The surface this binder covers on the ribonuclease VapC from Verrucomicrobiota is formed mainly by helices and their adjoining loops, and it mixes aromatic, aliphatic and acidic side chains. The binder is an 80-residue minibinder with two helices. Every structure and outcome described here is computed, and none comes from an experiment.

Target sequence: MRYVLDTHAAIWWVEDEPRLGGRARAALGKLGGEDLVISDVTLSELARFLQTKKIRVSGDLLFVLEAFAQRFQVQAVSSWIAWLAETYEWTHRDPADRHILETAEFLGLPLVTVDAAITPFAPSAGVAVVW

Starting binder: QTAEEKRIRAEIAELEQAKKTSKRKIKRLKRALAKKEAEHAADPSEKKARKIEKLKEMIELMKDLLPFAKAMLKILYAML

The predicted pose of the binder on its target:
Amino acid sequence: MRYVLDTHAAIWWVEDEPRLGGRARAALGKLGGEDLVISDVTLSELARFLQTKKIRVSGDLLFVLEAFAQRFQVQAVSSWIAWLAETYEWTHRDPADRHILETAEFLGLPLVTVDAAITPFAPSAGVAVVW
Amino acid sequence: QTAEEKRIRAEIAELEQAKKTSKRKIKRLKRALAKKEAEHAADPSEKKARKIEKLKEMIELMKDLLPFAKAMLKILYAML
């Protein structure tokens, strides 16, 4: 079973962080990196977190970002994902959230997220949420 | 096998996925439309009417994509 992770879920998975939801941890616990998908938008968000010191790490920041990316199958925001992301009436303004949710819809995969803005909307996109 | 064939097959796979996702999305939108129409009929409002029209527009937009994707797939398969 493959899963799409939003940015925080992916970071918490890599860090084995307790904030990762219990059902998410159970679902992901036996999966390899080939079963775990992130949007390339997540790499942009992590780069921002590293450069603004919202997430503090030692060592080379680009090396950290690259090592993070290698834990996942990275799905580019394709023309189809971009197009489909704009066919929803979004009351919520974060473009990253739109692309991440649409990545899950496009691939037909469940989404691992705790985001309160995404979770109520995911059923209208036909995306199951796991936390 | 060749770099060209791999690129064409990747584009075919993406279009097949896009077609599948579009059909599923149309189905979900039609269910949402039917639900909103029932809610509006029971308790009319301008907000519900606007939502109904938006859903109808989204469904037609998604339907228009299917012939395009189908035509592109036909061309790509012929290139293999």
């Amino acid at each position: 079973m493959r899963y799409v992770l939003d940015t925080h879920a992916a970071i918490w998975w890599v860090e084995d962080e307790p904030r990762l939801g219990g059902r998410a941890r159970a679902a992901l616990g036996k999966l390899g990196g080939e079963d775990l998908v992130i949007s390339d938008v997540t790499l942009s968000e992590l780069a921002r977190f590293l450069q603004t010191k919202k997430i503090r790490v030692s060592g080379d920041l680009l090396f950290v970002l690259e090592a993070f990316a290698q834990r996942f199958q990275v799905q580019a925001v394709s023309s189809w994902i971009a197009w489909l992301a704009e066919t929803y009436e979004w009351t919520h303004r974060d473009p990253a959230d739109r692309h991440i949710l649409e990545t899950a819809e496009f691939l037909g995969l469940p989404l691992v997220t705790v985001d309160a803005a995404i979770t109520p909307f995911a059923p209208s996109a036909g995306v199951a949420v796991v936390w | 096998q060749t770099a060209e064939e791999k690129r064409i097959r990747a584009e075919i796979a993406e279009l097949e996925q896009a077609k599948k996702t579009s059909k599923r999305k149309i189905k979900r939108l039609k269910r949402a439309l039917a639900k909103k129409e029932a809610e509006h009929a029971a308790d009319p409002s301008e907000k519900k009417a606007r939502k109904i029209e938006k859903l109808k527009e989204m469904i037609e937009l998604m339907k228009d994509l299917l012939p395009f994707a189908k035509a592109m797939l036909k061309i790509l398969y012929a290139m293999l």

Each candidate carries replacements in the binder and is compared with the parent, the best design up to that point.

The first candidate, K25Q/K51E, replaces a lysine in each helix. The starting design cannot be placed reliably on the target, so neither lysine has known partners. Predicted binding is weaker. The candidate's placement is just as uncertain, leaving no contacts to explain the loss.

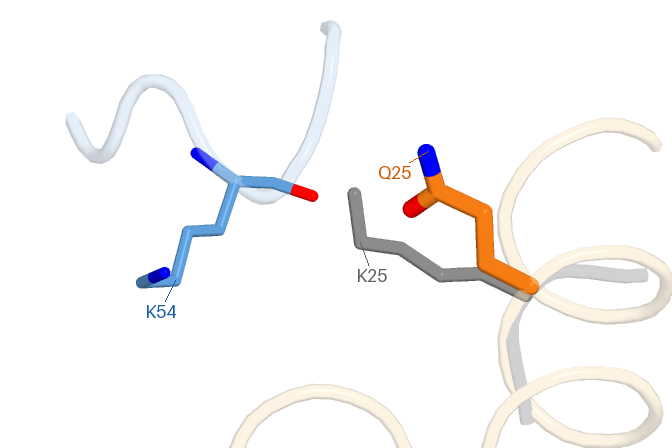
K25Q near target K54, with the earlier binder overlaid on the new pose; old side chains are gray, new ones orange and target residues blue. Only one of the repeated predictions is pictured each time, with dashes for its possible hydrogen bonds; the text goes by what most predictions agree on, which may be fewer bonds.

K25F/L61F puts an aromatic ring on each helix, again at positions without established contacts. By the model, this candidate is less likely to bind. The added hydrophobic surface yields no dependable binding geometry.

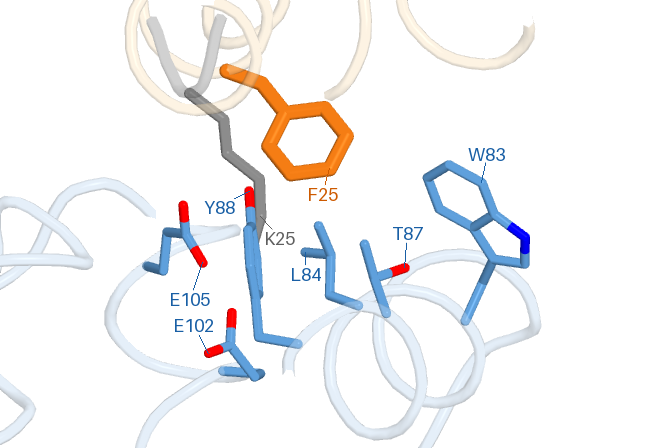
K25F with target W83, L84, T87, Y88, E102 and E105.

E14W exchanges a helix 1 glutamate, its partners also unknown, for tryptophan. The replacement is computed to be unfavorable. Placement stays unresolved, and the starting design remains the parent.

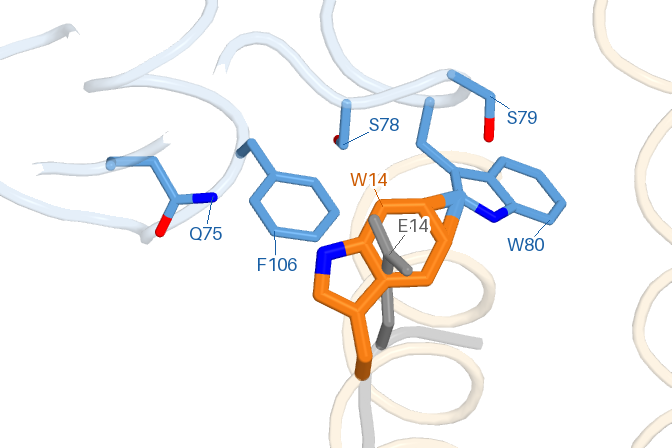
E14W with target Q75, S78, S79, W80 and F106.

S22L replaces a small polar residue of helix 1 that has no assignable contact. Predicted affinity is higher. The binder now takes a credible position, with L22 against target W80. Leucine probably offers the indole ring a nonpolar surface that serine cannot. This candidate becomes the parent.

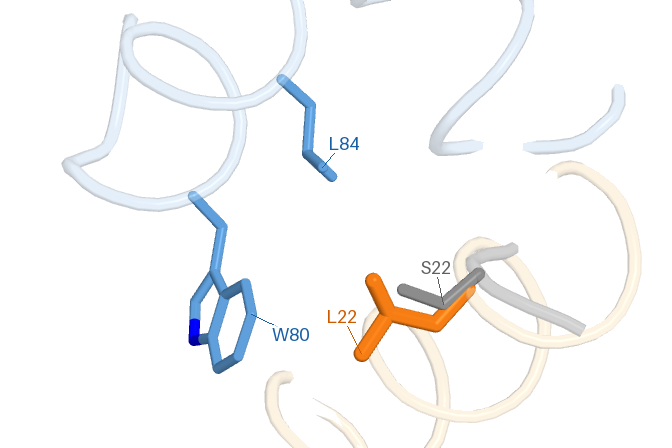
S22L with target W80 and L84.

In helix 2, M62 rests on target L84 and T87, while L65 grazes target W80 and W83. The candidate M62L/L65Q is predicted to bind much more weakly, and its placement is no longer reliable. Polar glutamine may suit the tryptophans poorly, but the effects of the two replacements cannot be separated.

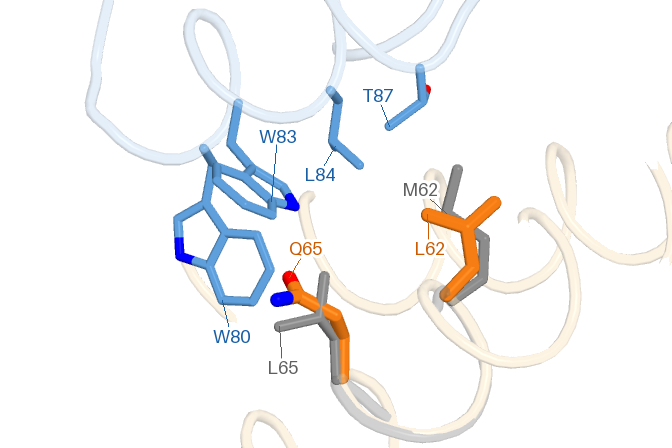
M62L/L65Q overlaid on the parent's pose, with target W80, W83, L84 and T87.

M58L/M62H replaces two methionines that lie against target T87, with M62 also reaching target L84. Predicted binding is weaker, and again no clear arrangement emerges. Leucine and histidine may fit less readily than flexible methionine, though either could be responsible.

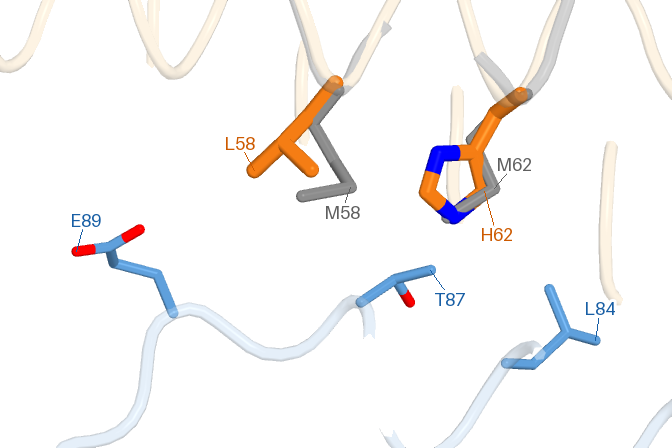
M58L/M62H overlaid on the parent's pose, with target L84, T87 and E89.

L15I/L61V substitutes β-branched residues for leucines that touch target W80 and W83, respectively. Predicted affinity is essentially unchanged. V61 still meets W83, but I15 only brushes W80. Binder L22 and R28 lose their packing on target W80 and G126, while binder T21 gains some on target E105. The parent is retained.

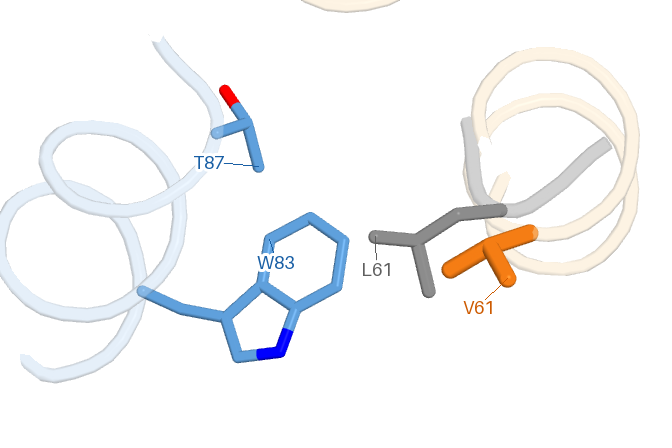
L61V with target W83 and T87.

Binder T21 lies against target F106 and hydrogen-bonds to its backbone, while M62 covers target L84 and T87. With T21S/M62I, predicted binding is much stronger. S21 stays on F106 but bonds to target E105, and I62 keeps the T87 contact. Elsewhere, binder R24 forms a salt bridge with E105, K25 hydrogen-bonds to target Y88, and K54 meets target E89. The pair may let the helices settle where these polar groups can engage, although neither replacement can be credited alone. Both are carried forward.

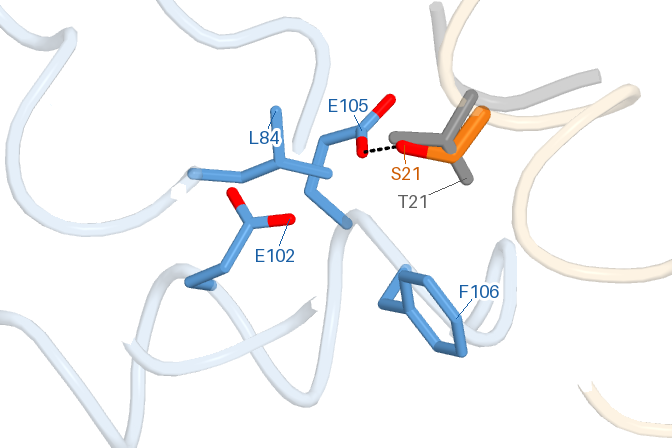
T21S with target L84, E102, E105 and F106.

L15E/K48T changes a leucine that rests on target W80 and a lysine with no persistent target contact. This candidate is predicted to bind more tightly and becomes the parent. E15 keeps the packing and adds a hydrogen bond to W80, plausibly because glutamate offers both methylene groups for the ring and an acceptor for its NH. Binder L22 gains target L84, and binder K54 loses its packing on target E89. T48 also stays clear of the target, but it may still contribute.

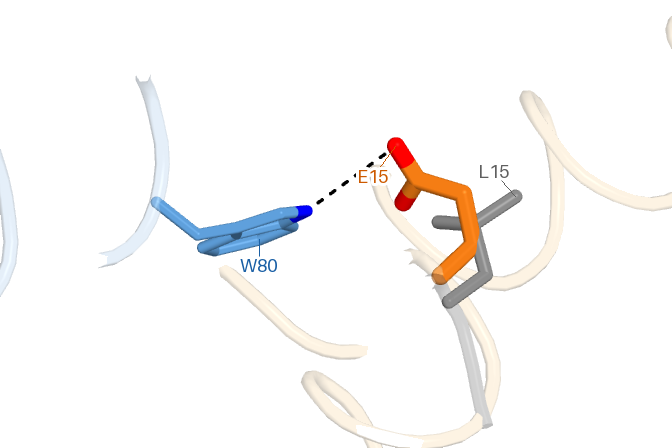
L15E with target W80.

L61E puts a charge in place of a helix 2 leucine that now only skims target T87. The replacement is computed to be strongly unfavorable. The binder shifts, and E61 finds no lasting partner. Binder E15 and L22 lose their packing on target W80 and L84, and the bond from S21 to target E105 breaks. The cost seems to lie in the displacement of the whole interface.

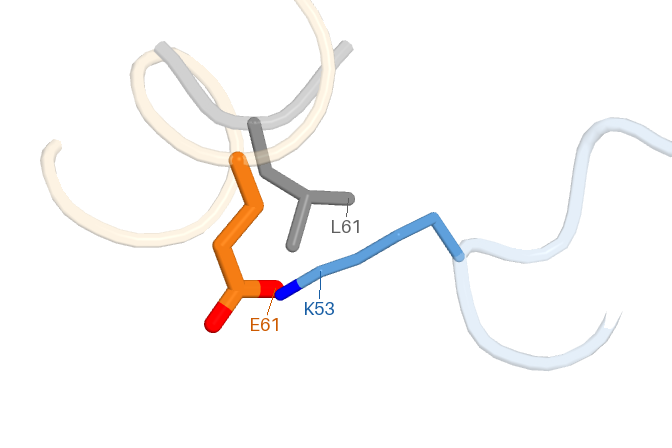
L61E near target K53, with the earlier binder overlaid on the new pose.

L61E/I75E, made from the same parent, replaces that leucine beside target T87 together with an isoleucine that has no regular target contact. Predicted affinity is higher, and both replacements are kept. E61 now lies against T87. Binder M58 moves from T87 to target E89, and binder K54 trades a salt bridge with E89 for packing. Adding I75E thus reverses the outcome of L61E alone, yet E75 has no steady partner on the target, so the contacts do not explain why.

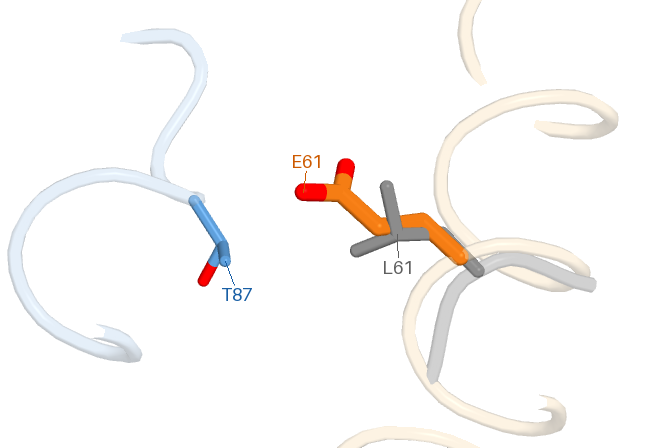
L61E with target T87.

E61D/F68L shortens two helix 2 residues, which touch target T87 and W80, respectively. Predicted binding is about the same. D61 falls out of contact, L68 only grazes W80, and binder L65 leaves target W83. These contacts appear dispensable in this combination, but the parent stays.

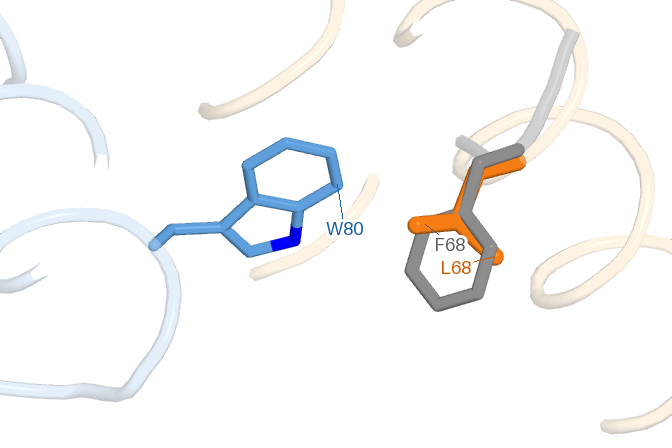
F68L with target W80.

In helix 1, A18 sits against target W80 and F106, and S21 touches F106 while bonding to target E105. A18W/S21K is far less likely to bind, by the model. No trustworthy placement remains. Larger side chains probably crowd a closely fitting part of the interface, although one of them alone might be the cause.

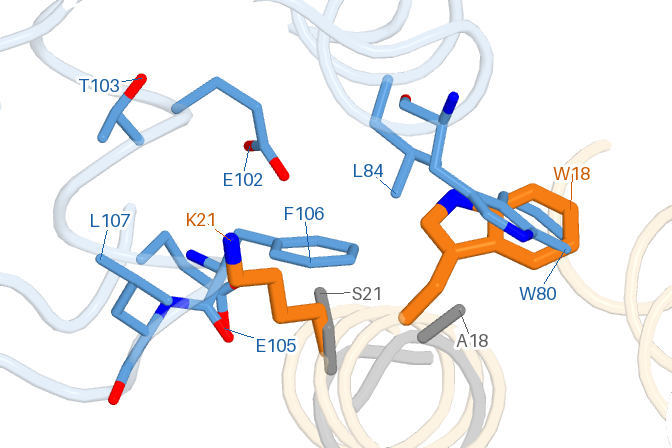
A18W/S21K overlaid on the parent's pose, with target W80, L84, E102, E105 and F106.

L65V shortens a leucine that spans target W80 and W83. The candidate is predicted to bind more weakly. Valine still touches both rings, but binder Q17 loses its bond to the target F106 backbone, and L22 and M58 part from target L84 and E89. Leucine's length may help set how both helices sit.

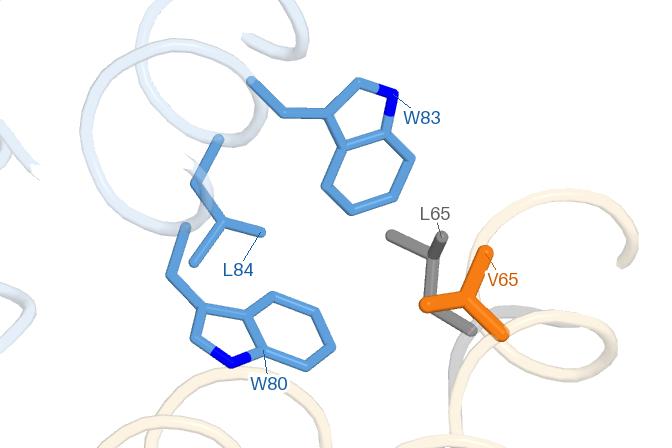
L65V with target W80, W83 and L84.

Binder R28 hydrogen-bonds to the backbone of target S124 and A125 and lies on A125 and G126, while E61 touches target T87. For R28K/E61D, predicted affinity is lower. K28 bonds to the target P123 backbone instead and rests on S124 and G126. D61 again loses contact, and binder L65 again leaves target W83. Since E61D was tolerated alongside F68L, suspicion falls on the loss of arginine's multidentate guanidinium group, though R28K is not tested alone.

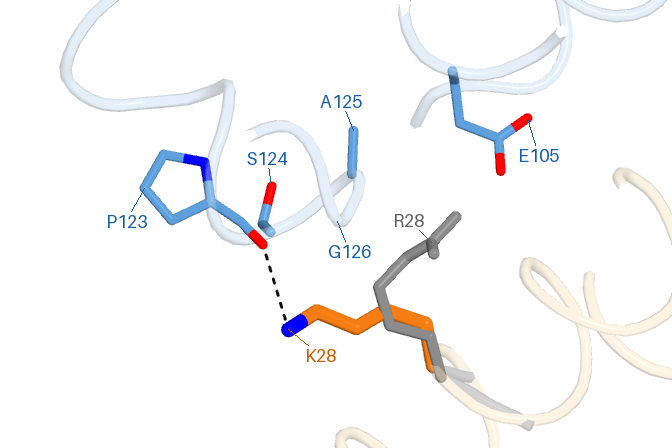
R28K with target E105, P123, S124, A125 and G126.

L22V trims the leucine lying against target W80 and L84. Predicted affinity hardly moves. V22 contacts both only lightly, and binder R28 loses its bond to the target S124 backbone. A smaller nonpolar residue apparently suffices in this established interface, and the parent is unchanged.

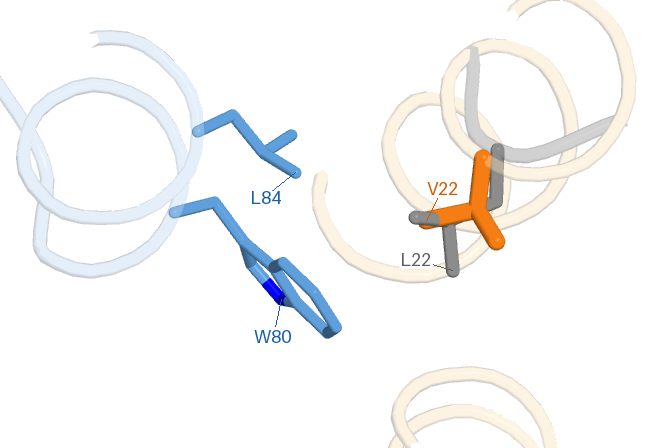
L22V with target W80 and L84.

The best design overall is the L61E/I75E candidate, which carries L15E/T21S/S22L/K48T/L61E/M62I/I75E. It is predicted to bind far more tightly than the starting design, with a well-defined interface.

Final binder: QTAEEKRIRAEIAEEEQAKKSLKRKIKRLKRALAKKEAEHAADPSEKTARKIEKLKEMIEEIKDLLPFAKAMLKELYAML

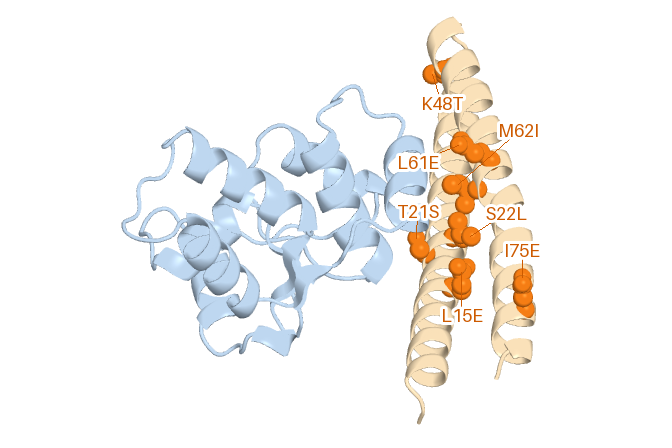
The final complex, with the target pale blue, the binder pale orange and side chains that differ from the start as orange spheres.

On this target, the predictions favor nonpolar cover for the patch formed by W80, W83, L84 and F106. Binder A18, L22, L65, F68 and A69 surround target W80, and binder E15 adds a hydrogen bond to it. Position 22 is best served by leucine or valine and position 65 by leucine, while 18 and 21 appear to need small side chains.

Around that patch, the model favors polar partners. Binder S21, R24 and K25 engage target E105, with K25 also reaching target E102 and Y88. Binder K51 pairs with target E89, and R28 bonds to the backbone of target S124 and A125. Binder I62 and E61 rest on target T87, but glutamate at 61 is favored only together with E75.

The changes to avoid, by these predictions, are added bulk at 18 and 21 together, a shorter or possibly a polar residue at 65, L61E on its own, and probably the loss of arginine at 28.